# Fitting a helical minibinder to a DUF6908 domain

How can a small helical protein satisfy charged, polar and oily groups that lie side by side? That is the problem posed by this site on a DUF6908 domain-containing protein from Halorubraceae. Its strands, loops and helices present carboxylates, amides and hydrophobic side chains, and any polar group that a binder hides from water needs a new partner.

The target sequence is: MDAISEMLGNLGVPSVAEMNVNENYTITVDGFEDLTIEKIGDGRLSVGHYYTQRGDLMSDPEVVFMIDDDEWRAVRYTQHPLAHEHDESGLDLSEFLSTWGKNLRRQGFVDAANRRVADD

The starting minibinder, 67 residues long, is: QSFRKIVRDEMRENLEDLLKRLRERGEEELYNELVSAYLSVTLGFGGLTPEEAREVLERVKRWARSQ

A model of the two together, with the target as the first chain:
Amino acid sequence: MDAISEMLGNLGVPSVAEMNVNENYTITVDGFEDLTIEKIGDGRLSVGHYYTQRGDLMSDPEVVFMIDDDEWRAVRYTQHPLAHEHDESGLDLSEFLSTWGKNLRRQGFVDAANRRVADD
Amino acid sequence: QSFRKIVRDEMRENLEDLLKRLRERGEEELYNELVSAYLSVTLGFGGLTPEEAREVLERVKRWARSQ
Repeated sequence: MDAISEMLGNLGVPSVAEMNVNENYTITVDGFEDLTIEKIGDGRLSVGHYYTQRGDLMSDPEVVFMIDDDEWRAVRYTQHPLAHEHDESGLDLSEFLSTWGKNLRRQGFVDAANRRVADD
Repeated sequence: QSFRKIVRDEMRENLEDLLKRLRERGEEELYNELVSAYLSVTLGFGGLTPEEAREVLERVKRWARSQ
């Protein structure tokens, strides 16, 4: 996911391998839900927009990647209430991820990552 | 931008119930329209303006009242 790698680079993170588990970044663009990038396990990166509904945290969406030798494999996709998919061998999300990445760039998330994010 | 958030929030209030009812009644086309409208106001997919997305929501609400 090229847009996410570029955001991490703009935040001063050259690779996911160098992140600590639970290390996270939140990128804010006015008018859109915050984007959170979090290392949730060895080789596991979570990228998502979230909102709270009746005290529960909702994913809209969240994608979890397994990253091996810089190859990103989408293994979980959650879009409340539309979908929850999990396949460790890889989900076929290439069209979705291409569109999502393009929209994140157009909405200003890549550029916003150049600014210091105040609350990690 | 504020109108987009208003439409988004209106959709979130009823989205799960409306999608469930549409699926139960086999309304595949209207189901897909509502999903596309929601993704337009949240992620920028689909190309609908917030006004167009709200029109879709109102059509689904009228359908629901006729059930």

Every structure and binding outcome described here comes from computational prediction, and none has been measured. Each variant carries one mutation in the binder and is compared with the parent, meaning the best design up to that point.

## The second helix and the rim of the target's sheet

What happens when L39, in the binder's second helix, becomes asparagine? L39N is predicted to improve binding greatly. The leucine only grazes target Q79 and L82, whereas the asparagine forms a hydrogen bond with that glutamine. Pairing one amide with another probably suits this spot better than offering it a hydrocarbon, even though binder L43 loses its packing against target F96 in this model. The variant becomes the parent.

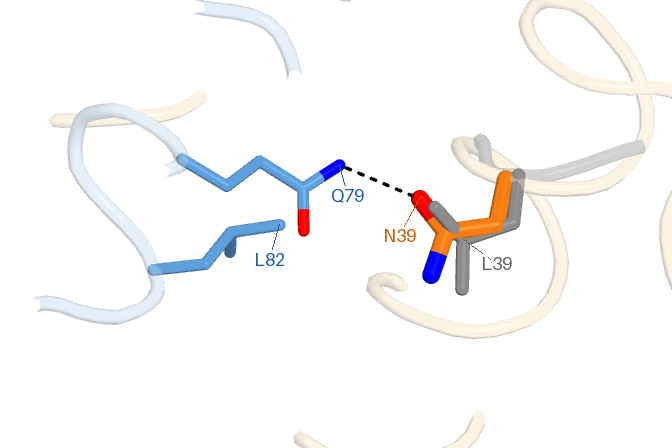
L39N is shown with the old side chain in gray, the new one in orange, and target Q79 and L82 in blue. Each close-up shows one of several predicted models, with close polar atoms joined by dashes; the description keeps to bonds found in a majority of the models.

How does the design respond to Y38D, one position earlier? This variant is expected to be a much weaker binder. The tyrosine both rests against target D60 and hydrogen-bonds to it. With aspartate, no reliable bound arrangement emerges, so the explanation has to come from the parent: the mutation removes the ring and would probably bring two negative charges close together. Y38 stays.

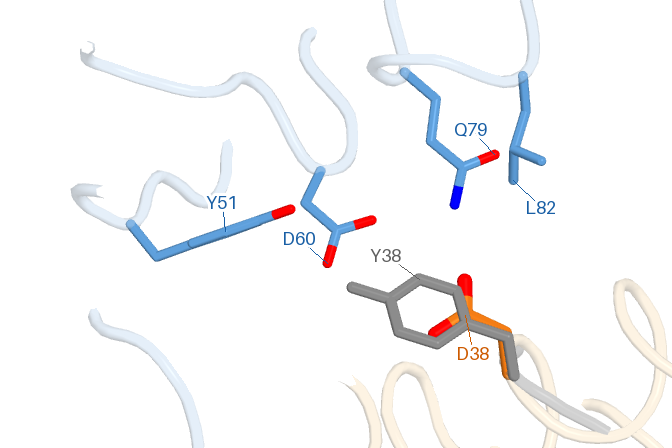
Y38D is overlaid on the parent's pose, with target Y51, D60, Q79 and L82.

What does L19E do in the first helix? It is expected to enhance affinity. The glutamate lies against target L82, as the leucine does, so the differences appear nearby. Binder L15 gains packing against that same target leucine, and binder R23 and Y31 gain hydrogen bonds to its backbone. These additions may outweigh two lost contacts, binder R4 with target F32 and binder E16 with target P81. L19E joins L39N in the parent.

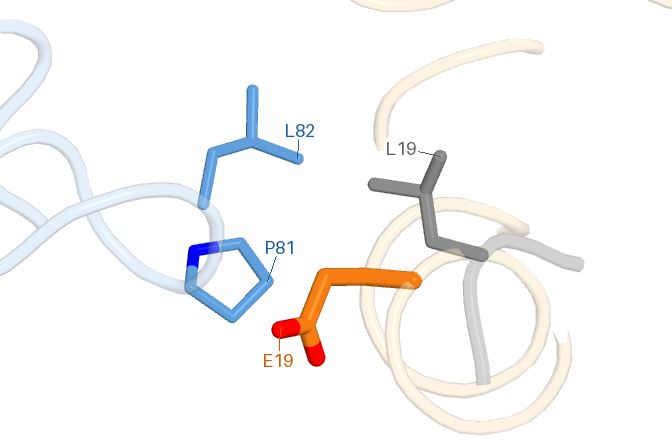
L19E appears beside target P81 and L82.

What follows from Y31R in the second helix? Predicted binding is essentially unchanged. Arginine takes over the tyrosine's hydrogen bond to the backbone of target L82, which suggests that either donor can serve. Elsewhere, binder E16 regains contact with target P81, while binder R23 loses its bond to the target backbone. The parent keeps Y31.

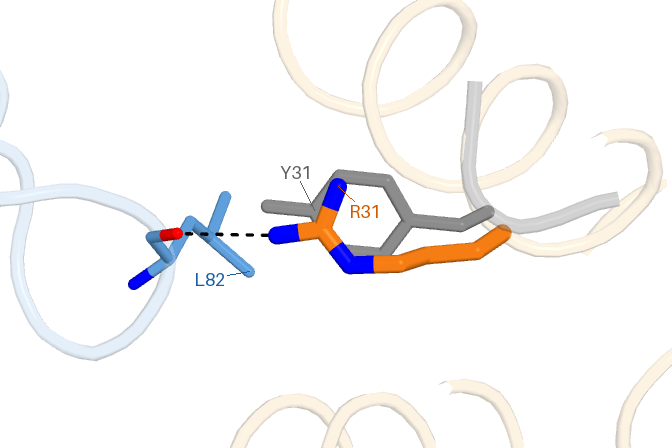
Y31R is drawn with target L82.

## The acidic patch, the aromatic patch and their margins

How does histidine compare with arginine at position 12 of the first helix? R12H is predicted to impair binding severely. The arginine forms salt bridges with target E33 and D60, lies against target Y51 and has a backbone hydrogen bond with target Q53. Histidine keeps the last two contacts and hydrogen-bonds to target D60, but both salt bridges disappear. Binder K5 also loses contact with target G31, and binder E13 its salt bridge to target R54. A shorter, mostly neutral side chain seems a poor match for two carboxylates, and R12 remains.

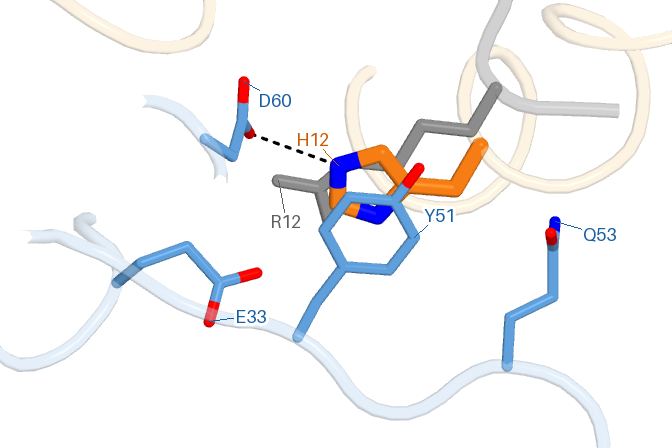
R12H is shown among target E33, Y51, Q53 and D60.

What is the effect of F45Y, in the loop after the second helix? The added hydroxyl is expected to reduce affinity sharply. Phenylalanine nestles against F96, T99 and W100 on a target helix, while tyrosine retains only the first two. The ring may have to shift to accommodate its polar tip, giving up the tryptophan as it does so. The mutation is not kept.

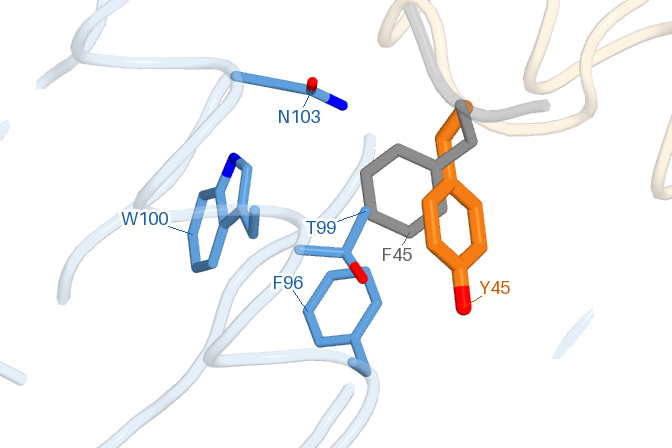
F45Y appears with target F96, T99, W100 and N103.

Suppose R23, late in the first helix, becomes leucine: what changes? R23L is expected to be a weaker binder. Arginine hydrogen-bonds to the backbone of target L82, and leucine makes no lasting contact with the target. The missing bond need not be the whole cause, since an oily side chain may also be ill suited to this polar setting. The parent is unchanged.

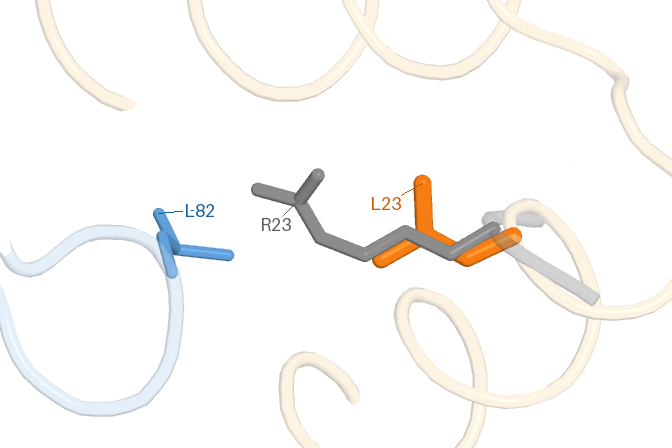
R23L is shown near target L82.

What about Q1T, at the binder's amino terminus? Expected affinity stays about where it is. The glutamine merely brushes target D30 and G31, and the threonine has no persistent partner, so there appears to be little to lose or gain. Q1 is retained.

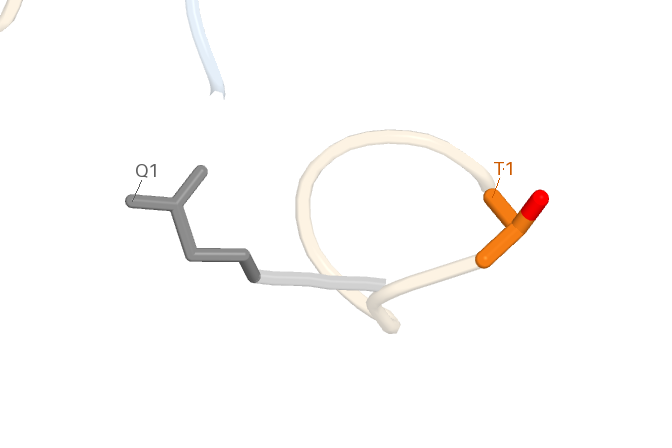
Q1T is shown with the old binder overlaid on the new pose and no target residue near enough to draw.

How does F45L fare, with an aliphatic side chain in the loop? It is predicted to impair binding greatly and is set aside. Like tyrosine, leucine touches target F96 and T99 but misses W100. Two chemically different replacements thus lose the same contact, which suggests that this patch needs the shape and reach of phenylalanine as well as its hydrophobicity.

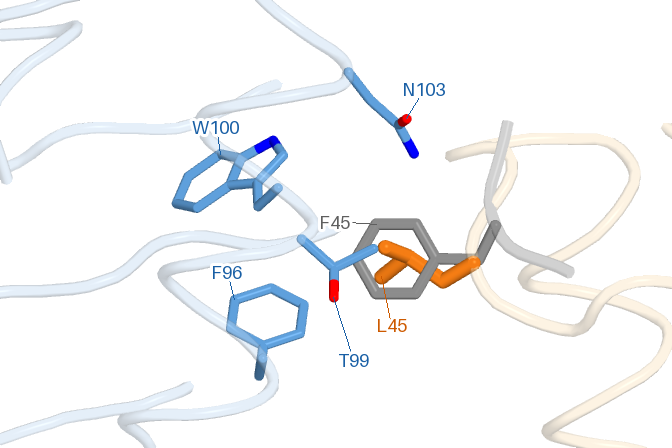
F45L is drawn against target F96, T99, W100 and N103.

## The first helix and the target's loops

What comes of R8K, which exchanges one positive residue for another? The mutation is expected to reduce affinity. Both side chains form a salt bridge with target E33. Elsewhere, binder Y31 gains packing against target L82 and binder K5 loses contact with target G31. The contacts do not clearly explain the result, although arginine's broad guanidinium group may hold the carboxylate better than lysine's amine does. R8 stays.

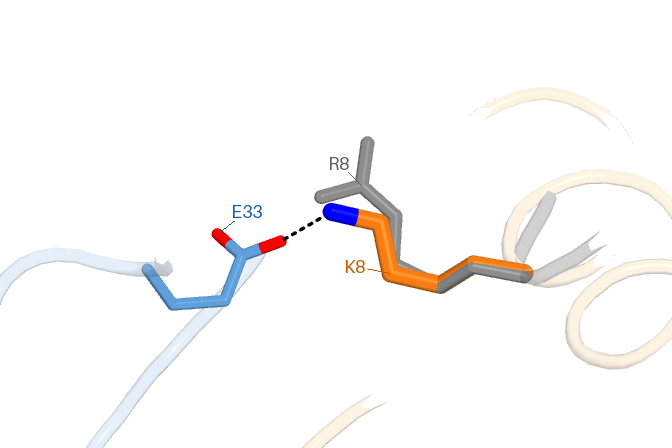
R8K is shown with target E33.

And K5L, one turn earlier in the helix? This variant is expected to be a stronger binder. Leucine itself has only a glancing contact with target G31, against which the lysine packs, but neighboring binder R4 now rests against target F32 again. The benefit may therefore be indirect, arising from how this end of the helix settles. K5L is carried forward with L19E and L39N.

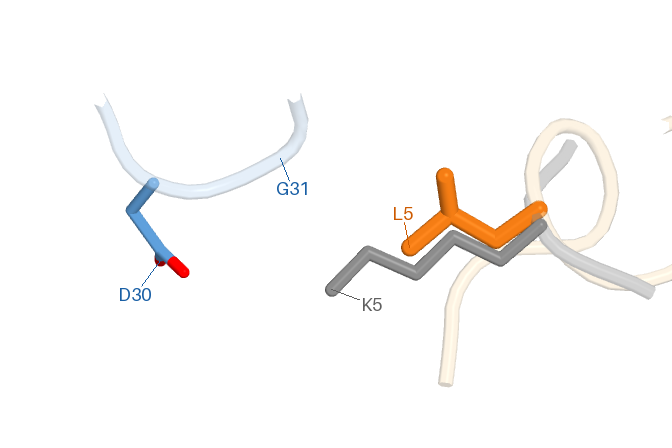
K5L appears alongside target D30 and G31.

What happens with R12T, which puts a small polar residue in the middle of this helix? A large drop in affinity is predicted, and the variant is discarded. It cannot be placed on the target with confidence. Threonine presumably lacks both the charge and the length that let arginine join target E33 and D60 while lying against target Y51.

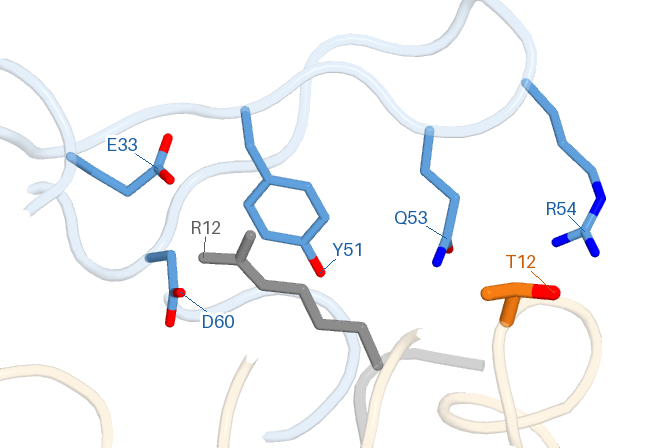
R12T is superimposed on the parent's pose, with target E33, Y51, Q53, R54 and D60.

## The center of the interface and its flanks

What does L43Y do at the end of the second helix? It is predicted to impair binding substantially. In the current parent, leucine sits against target P61 and F96. Tyrosine keeps the proline, trades the phenylalanine for target D60 and adds a hydrogen bond to target Q79, while the backbone bonds to target N103 and Q107 persist. However, binder F45 loses target W100. The new polar contact apparently cannot repay the disturbed aromatic patch, so L43 remains.

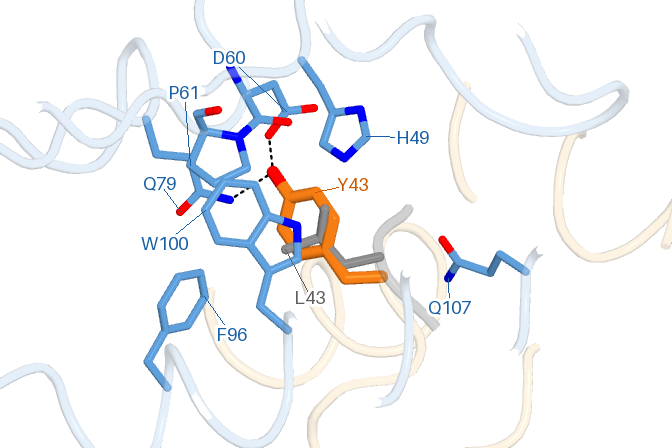
L43Y is shown among target H49, D60, P61, Q79, F96, W100 and Q107.

How does R23H compare with the parent? It is expected to bind about equally well and is not adopted. Histidine gives up the hydrogen bond to the backbone of target L82 and finds no stable contact in its place. Because R23L loses the same bond and fares worse, that bond alone cannot explain both results. Keeping a polar residue here may matter more.

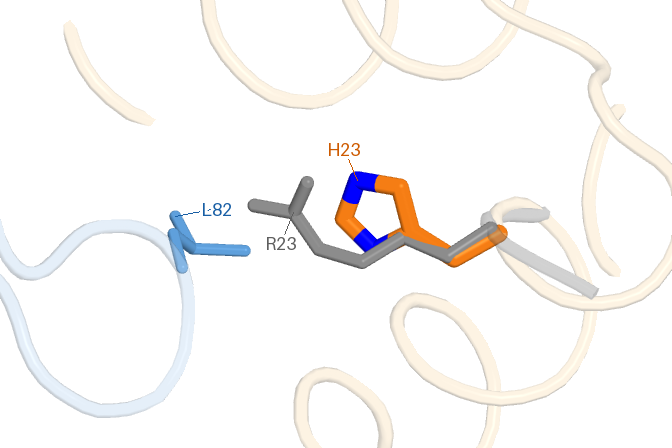
R23H is drawn near target L82.

What if position 12 carries a large aromatic residue, as in R12Y? The variant is expected to be a far weaker binder. No dependable complex is modelled, so its contacts are unknown. Histidine, threonine and tyrosine differ widely in size, yet none supplies a long cationic side chain for target E33 and D60, which is the likeliest common explanation. The parent keeps its arginine.

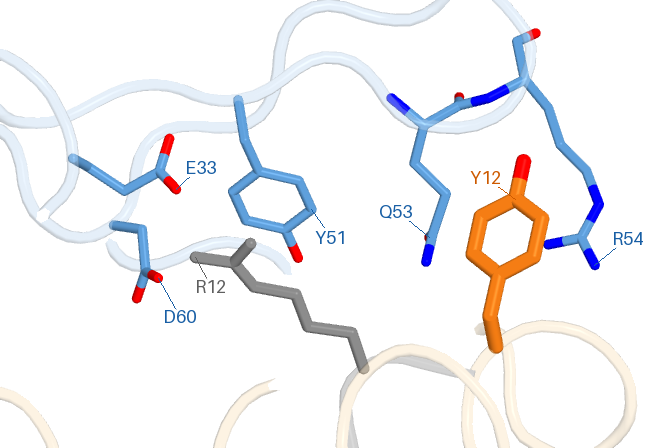
R12Y is laid over the parent's pose, with target E33, Y51, Q53, R54 and D60.

Near the start of the first helix, what is the result of R4I? It is expected to reduce affinity markedly. In this parent, arginine hydrogen-bonds to the backbone of target G31 and lies against target F32. Isoleucine sustains neither contact, probably because it is short and has no side-chain donor. The mutation is dropped.

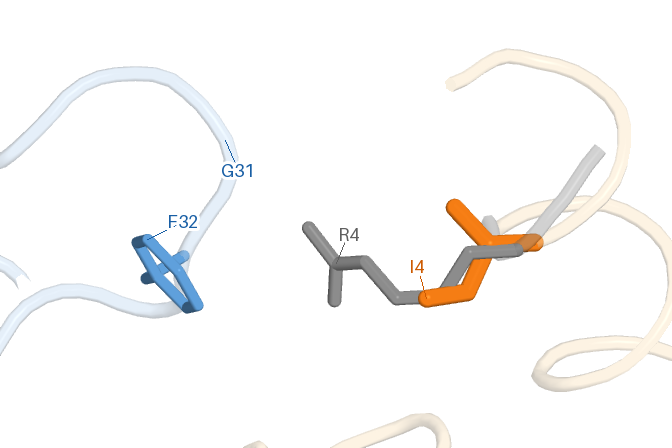
R4I appears with target G31 and F32.

What does T42V change by swapping a hydroxyl for a methyl group in the second helix? It is predicted to leave binding much the same. Threonine and valine are similar in shape, and both just skim target F32 and D60, so the hydroxyl seems to contribute little. T42 stays.

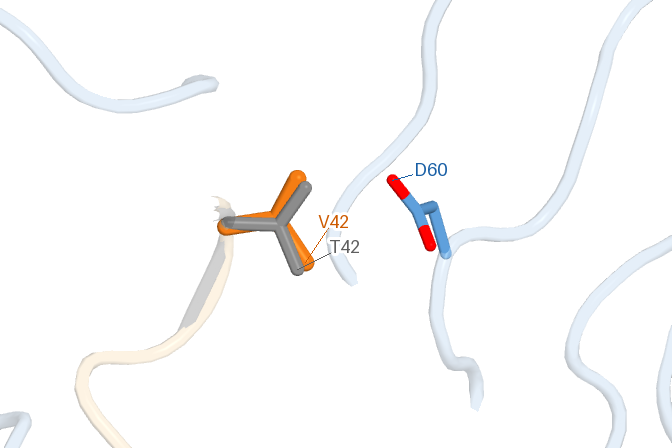
T42V is shown beside target D60.

How does glutamine behave at position 4? R4Q is predicted to impair binding, though less than R4I does, and R4 is retained. Glutamine also fails to hold target G31 and F32, suggesting that polarity cannot replace arginine's reach. The contacts do not distinguish the two replacements, but glutamine's greater comfort in an exposed helix might soften the loss.

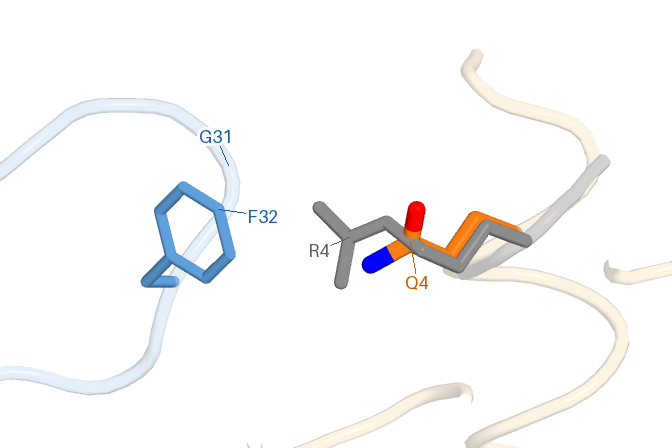
R4Q is drawn with target G31 and F32.

What is the consequence of L15Y in the first helix? This variant is expected to be a much weaker binder. Leucine fits against both P81 and L82 of the target, whereas tyrosine touches only the latter. Binder E16 picks up the proline, but binder R23 and Y31 both lose their hydrogen bonds to the backbone of target L82. The bulkier ring plausibly unsettles the whole cluster, and L15 is kept.

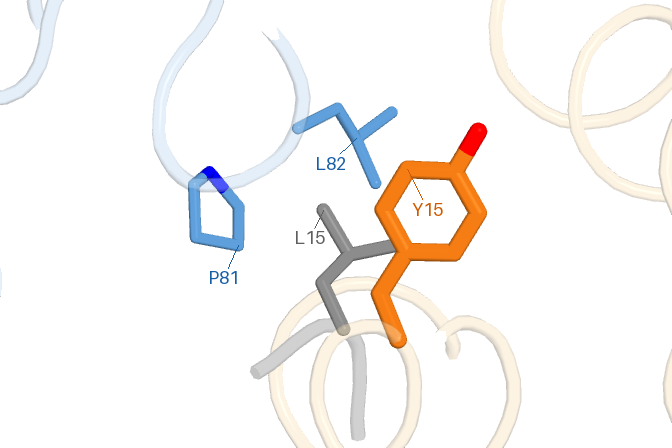
L15Y is shown next to target P81 and L82.

## The interface as a whole

The best design is K5L/L19E/L39N, which is expected to be a much stronger binder than the starting design and has a confidently predicted interface.

Its sequence is: QSFRLIVRDEMRENLEDLEKRLRERGEEELYNELVSAYNSVTLGFGGLTPEEAREVLERVKRWARSQ

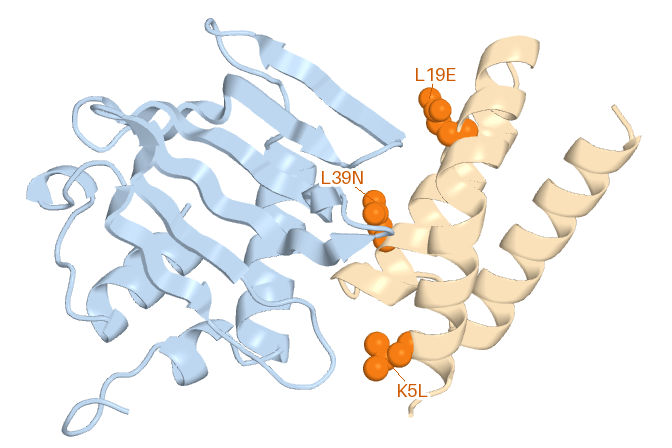
The whole complex is shown with the target in pale blue, the binder in pale orange and the K5L/L19E/L39N side chains as orange spheres.

For the target's acidic patch, the predictions favor arginines: binder R12 spans target E33 and D60, and binder R8 adds a salt bridge to the glutamate. Binder R4 reaches target G31 and F32, apparently helped by leucine at position 5. On the second helix, they favor a tyrosine at 38 for target D60 and an asparagine at 39 for target Q79.

The hydrophobic contacts appear to depend on shape. The models prefer binder F45 against target F96, T99 and W100, binder L43 against target P61 and F96, and binder L15 against target P81 and L82, with glutamate nearby at 19. Binder positions 1, 31 and 42 tolerate the replacements tried, and position 23 accepts histidine more readily than leucine.

The predictions argue against replacing the arginines at 4, 8 and 12, placing an acid at 38, putting tyrosine in place of the leucines at 15 and 43, or making changes that cost binder position 45 its contact with target W100.